Shaping a nanobody against the ATP synthase epsilon chain

The binder covers a largely hydrophobic patch of beta strands, edged by loops bearing prolines and aspartates, on the ATP synthase epsilon chain from Actinomycetota. All structures here are computed, so every effect on binding is a prediction rather than a measurement.

Target sequence: MATPFRVDVVSPDATVWSGDAEMVVANTPEGQLGIMANHEPLMATLRTGAVVVKGADGRTAVIGVNGGFLQVVDNRVTLLTDRAEISESDDRTVAAKLAETLEADEQEHAAESASSPGGGDAERE

Starting nanobody: QVQLVESGGGLVQPGGSLRLSCAASGSISRIYGVGWYRQAPGEQRESVASMNDLGSTYYADSVKGRFTISRDNAKNTVALQMNSLKPEDTAVYYCHAIILPGKRIREYWGQGTQVTVSS

Numbering is sequential along each chain, not by an antibody scheme, and residues are the binder's unless marked as the target's. Each step alters the current lead, the best design so far, and its swaps are dropped unless stated otherwise.

1. Glutamine in place of Tyr32, with serine in place of Arg106, has a strongly detrimental predicted effect on affinity. In the current lead, Tyr32 of CDR1 rests on target Leu80, and Arg106 of CDR3 forms a salt bridge with target Glu123. The variant has no reliable docked arrangement, and losing either the ring or the charge could be responsible.

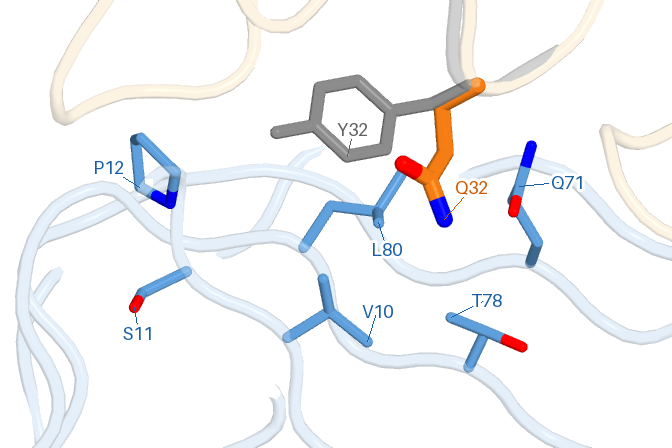
Glutamine (orange) in place of Tyr32 (gray), overlaid on the earlier pose, with target residues including Val10 and Leu80 in blue. Here and below, any dashes link polar atoms that lie close in one sampled model; the text counts only contacts that most of the models share.

2. The variant with valine in place of Tyr58 loses heavily to the current lead on predicted affinity. This CDR2 tyrosine lies against target Pro41, and without it the model cannot place the binder with confidence. Aromatic rings stack well on proline, and valine is probably too short to substitute.

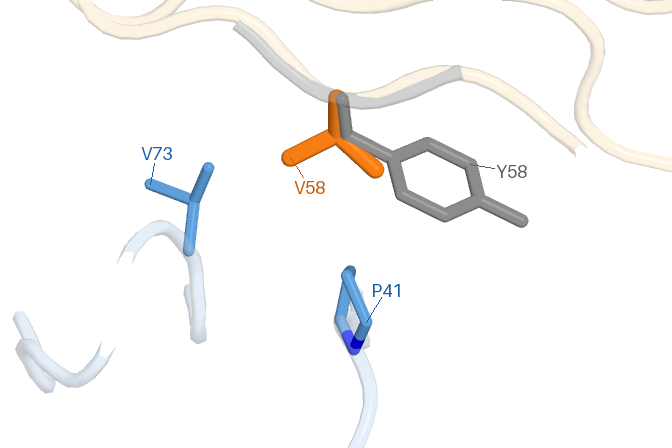
Valine in place of Tyr58, overlaid on the earlier pose near target Pro41 and Val73.

3. As I read the prediction, isoleucine in place of Val34 is a large loss for binding. This CDR1 valine makes no lasting contact with the target, so the contacts do not explain why docking becomes uncertain.

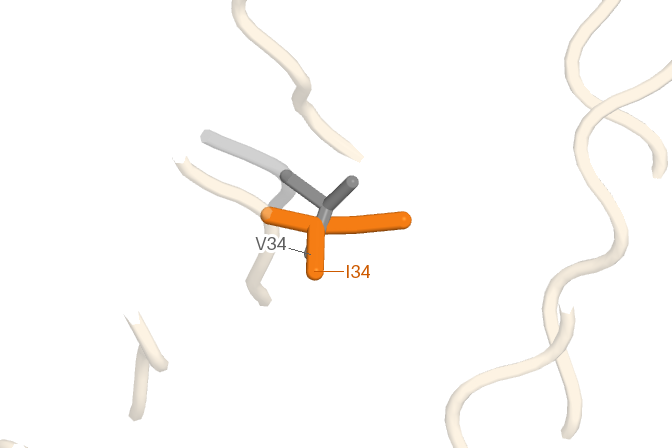
Isoleucine in place of Val34, with no target residue close enough to draw.

4. Predicted affinity with phenylalanine in place of Tyr58 is reduced. A ring remains available for target Pro41, which may be why this costs less than valine. Still, the pose becomes doubtful, suggesting that the hydroxyl matters too.

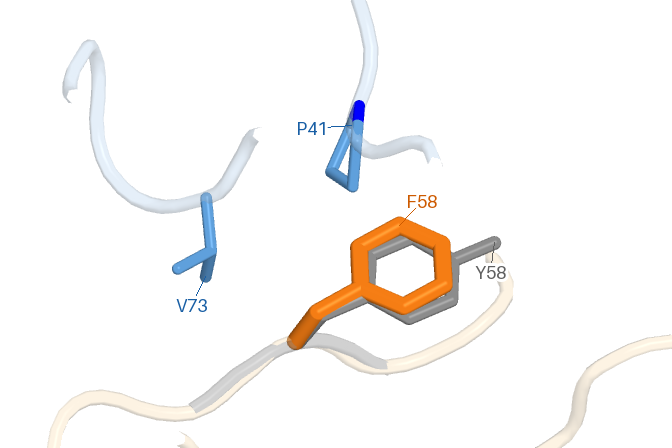
Phenylalanine in place of Tyr58, overlaid on the earlier pose near target Pro41 and Val73.

5. The expected effect on affinity of serine in place of Tyr32 and isoleucine in place of Asn52 is severely detrimental. Tyr32 covers target Leu80, while Asn52 of CDR2 only grazes target Gln71 and Val73. No convincing complex emerges afterward, perhaps because serine leaves the leucine uncovered or isoleucine suits the polar glutamine poorly.

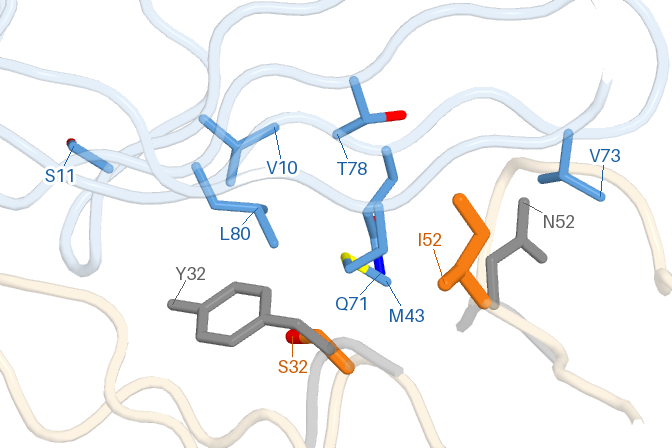
Serine in place of Tyr32 and isoleucine in place of Asn52, overlaid on the earlier pose near target Gln71, Val73 and Leu80.

6. With threonine in place of Pro101 and glutamine in place of Glu107, the variant wins on predicted affinity and becomes the current lead. In CDR3, position 101 has no persistent target contact either way, and position 107 leans on target Phe69 before and after. A neutral amide may suit that ring better than a carboxylate, or removing proline may relax the loop, but the two effects cannot be separated.

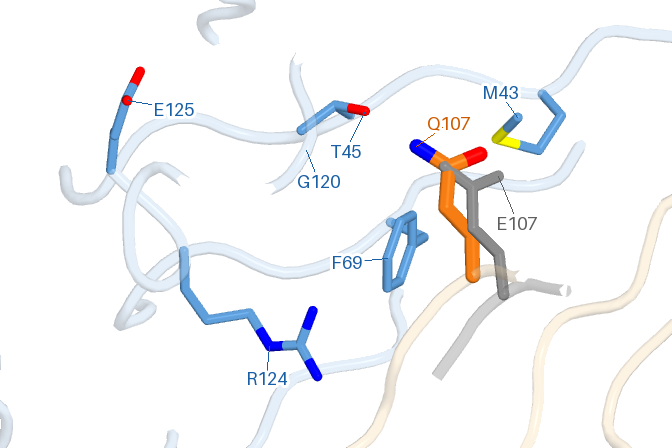
Glutamine in place of Glu107, near target Met43, Thr45 and Phe69.

7. I read threonine in place of Ser56 as a loss for modelled binding. Both side chains merely brush target Val73 and Asp74 from CDR2, so the contacts give no clear reason for the cost of the added methyl.

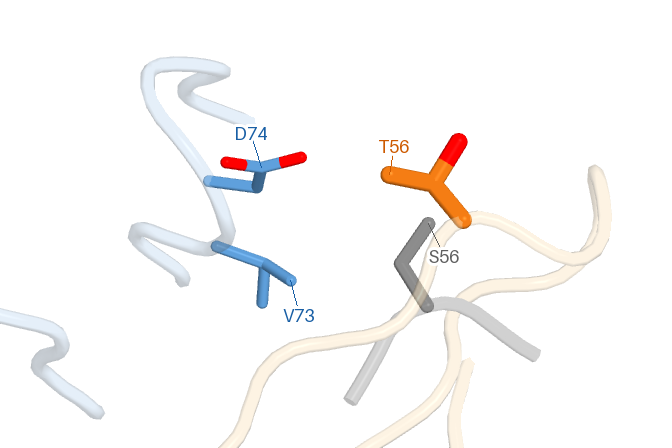
Threonine in place of Ser56, near target Val73 and Asp74.

8. With leucine in place of Asn52 and arginine in place of Ile105, computed affinity is sharply reduced. Asn52 touches target Val73, while Ile105 of CDR3 nestles among target Pro12, Phe69, Leu80 and Thr81 and makes a backbone hydrogen bond to target Asp82. The variant cannot be placed reliably. A charge in that greasy niche is a plausible cause, though the leucine may contribute.

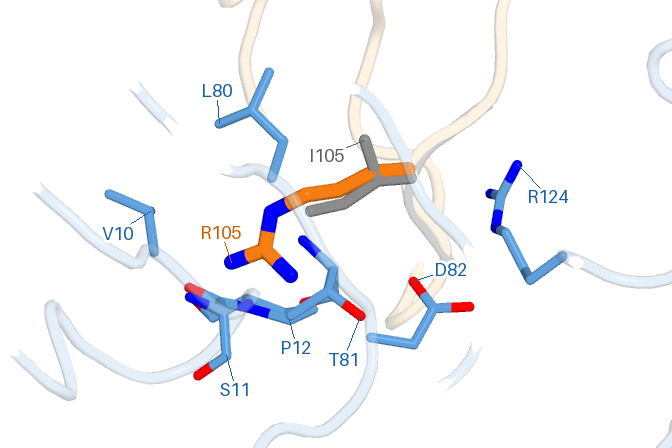
Arginine in place of Ile105, overlaid on the earlier pose near target Pro12, Leu80 and Asp82.

9. Glutamine in place of Tyr32, with valine in place of Ser56, is predicted to be very detrimental to affinity. Tyr32 now lies on target Val10 and Leu80, whereas Ser56 only skims target Val73 and Asp74. Docking is again uncertain. All three variants lacking Tyr32 fare badly, which hints that its ring matters, but each carries a second swap.

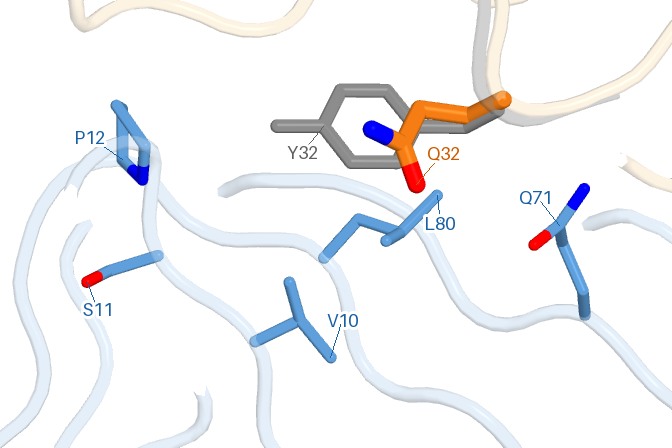
Glutamine in place of Tyr32, overlaid on the earlier pose near target Val10 and Leu80.

10. Against the current lead, threonine in place of Arg104 loses badly on expected affinity. This CDR3 arginine makes salt bridges with target Asp82 and Glu106. Threonine has neither the charge nor the reach, which may explain why no dependable pose results.

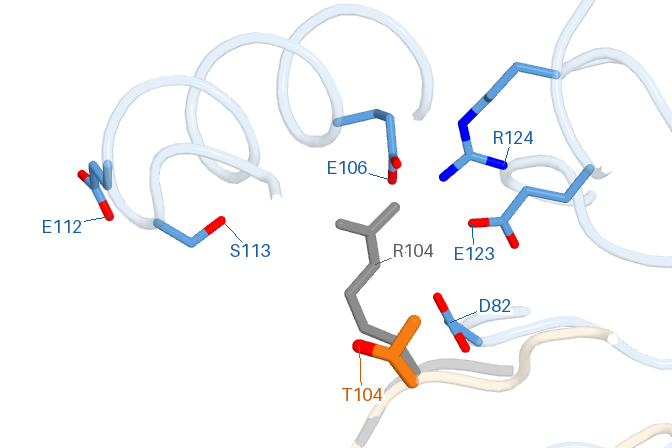
Threonine in place of Arg104, with target Asp82, Glu106 and Glu112.

11. To my eye, isoleucine in place of Val34 is a gain for predicted binding, and it joins the current lead. Neither residue holds a contact with the target, so any benefit is presumably indirect, perhaps through packing beneath CDR1. The same swap fares badly in step 3, before Thr101 and Gln107 are present. Its effect may depend on that background or reflect variability in the prediction.

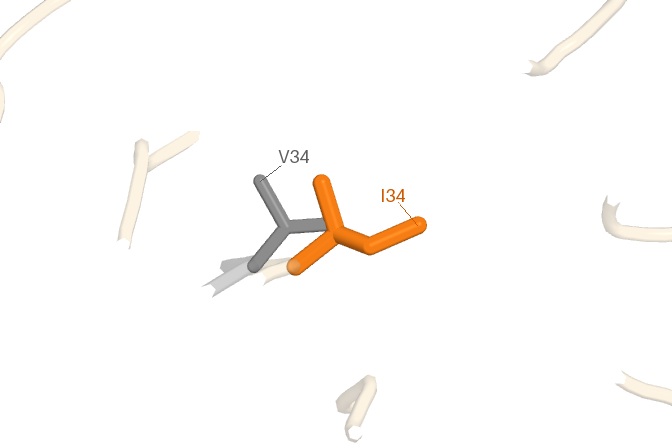
Isoleucine in place of Val34, with no target residue within drawing range.

12. Modelled affinity with valine in place of Arg104 is greatly reduced. The arginine now rests against target His109, hydrogen bonds to it and pairs with target Glu112, while the valine variant has no trustworthy pose. Although its partners vary between models, both swaps here suggest that a long, positive side chain suits this acidic region.

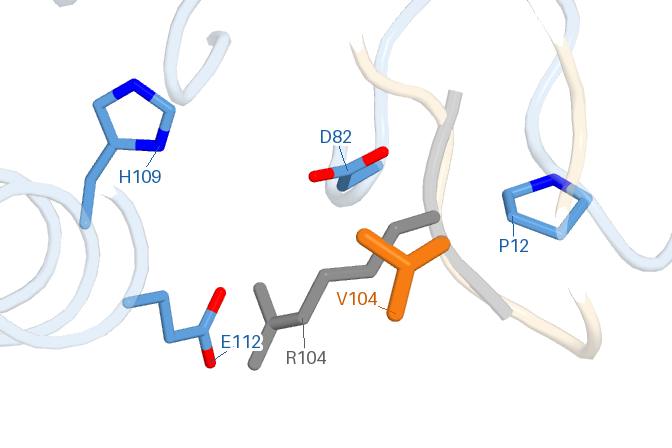
Valine in place of Arg104, with target Asp82, His109 and Glu112.

13. The computed effect on affinity of alanine in place of Thr101 and glutamate in place of Gln107 is detrimental. The binder shifts, yet position 101 still lacks a stable contact and position 107 still meets target Phe69. This fits a preference for a neutral residue beside that ring, but as in step 6, both positions change together.

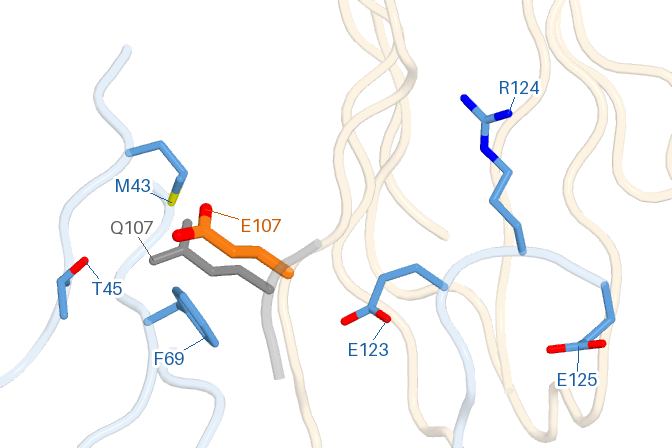
Glutamate in place of Gln107, near target Met43, Thr45 and Phe69.

14. The variant with lysine in place of Arg106 loses by a wide margin on predicted affinity. In the current lead, the arginine forms a salt bridge with target Asp82, despite the like charge of target Arg124 nearby. Lysine loses the bridge and only grazes target Phe69, so charge alone seems insufficient without arginine's reach and broad, hydrogen-bonding tip.

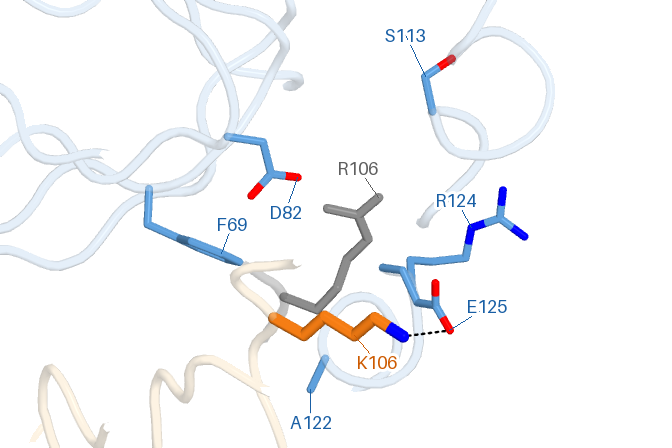
Lysine in place of Arg106, with target Phe69, Asp82 and Arg124.

15. I take aspartate in place of Ile105 to be a major loss for predicted binding. The isoleucine fits among target Ser11, Pro12, Phe69, Leu80 and Thr81, with its backbone bond to target Asp82. Aspartate would bury a negative charge beside another, a likely reason that the pose becomes unreliable.

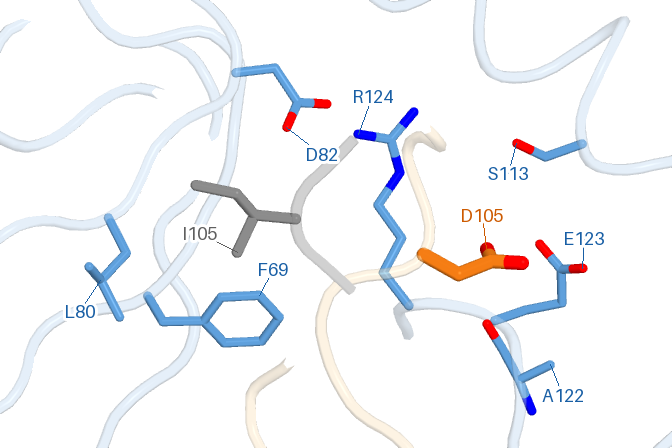
Aspartate in place of Ile105, overlaid on the earlier pose near target Phe69, Leu80 and Asp82.

16. With phenylalanine in place of Tyr58 and aspartate in place of Ile98, expected affinity is much reduced. Tyr58 sits on target Pro41, and Ile98 of CDR3 presses against target Met43, Phe69 and Leu80. The variant yields no convincing complex. Phenylalanine alone is already unfavorable in step 4, and a carboxylate on the hydrophobic strands probably adds to the damage.

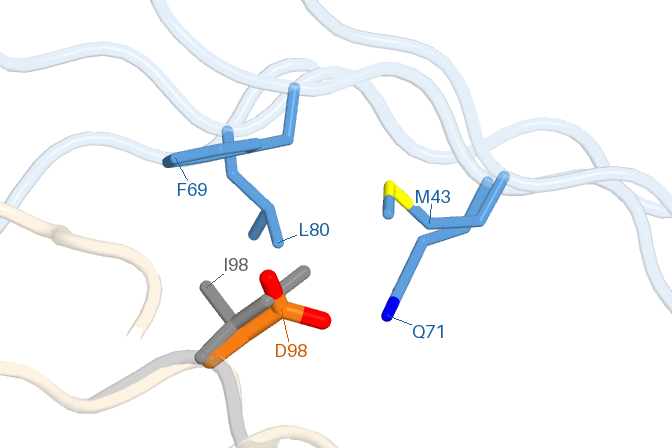
Aspartate in place of Ile98, overlaid on the earlier pose near target Met43, Phe69 and Leu80.

17. Isoleucine in place of Gly33 has a beneficial predicted effect on affinity and is kept. Glycine hardly reaches target Gln71, whereas isoleucine extends from CDR1 onto target Met43 and Gln71, apparently filling unused space. The binder shifts, and Asn52 gains a hydrogen bond to target Gln71. These gains seem to outweigh Tyr32 leaving target Val10 and Ile98 leaving target Leu80.

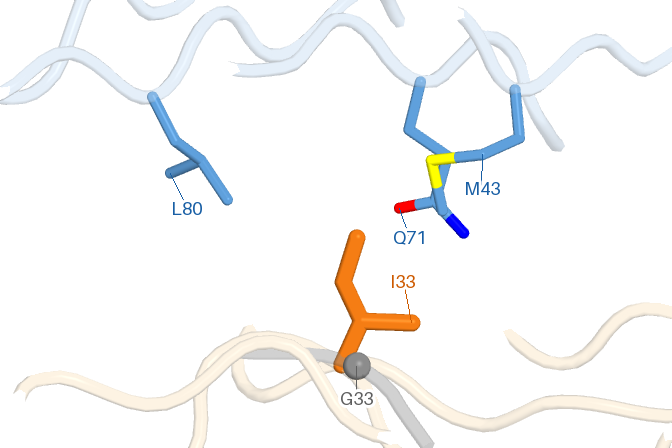
Isoleucine in place of Gly33, near target Met43, Gln71 and Leu80.

The best design overall carries Ile33, Ile34, Thr101 and Gln107. It has a confidently modelled interface and is predicted to bind far better than the starting nanobody.

Final sequence: QVQLVESGGGLVQPGGSLRLSCAASGSISRIYIIGWYRQAPGEQRESVASMNDLGSTYYADSVKGRFTISRDNAKNTVALQMNSLKPEDTAVYYCHAIILTGKRIRQYWGQGTQVTVSS

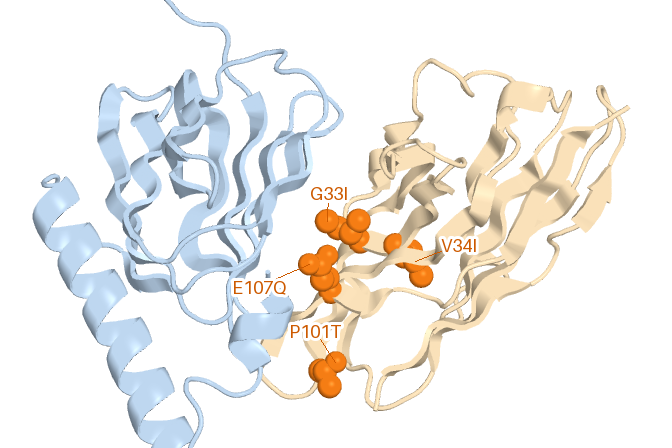
The whole final complex, with the target pale blue, the binder pale orange and side chains that differ from the start as orange spheres.

On this target, the predictions favor hydrophobic cover for the strand surface: Ile105 among target Pro12, Phe69, Leu80 and Thr81, Ile98 on target Phe69, Ile33 on target Met43 and Gln71, and Tyr32 on target Leu80. At the edges, Leu100 meets target Pro12, and tyrosine at 58 is preferred against target Pro41.

Around this center they favor polar partners, with Asn52 hydrogen bonding to target Gln71, Ser56 to target Asp74, and Arg106 pairing with target Asp82. Arginine is also preferred at 104, although it has no steady contact in the final model. Thr101 and Gln107 are supported only as a pair, and Ile34 only in their presence. The predictions argue against charges at 98 or 105, smaller side chains at 32 or 58, and replacing either arginine, though the evidence at 32 and 98 comes only from combined swaps.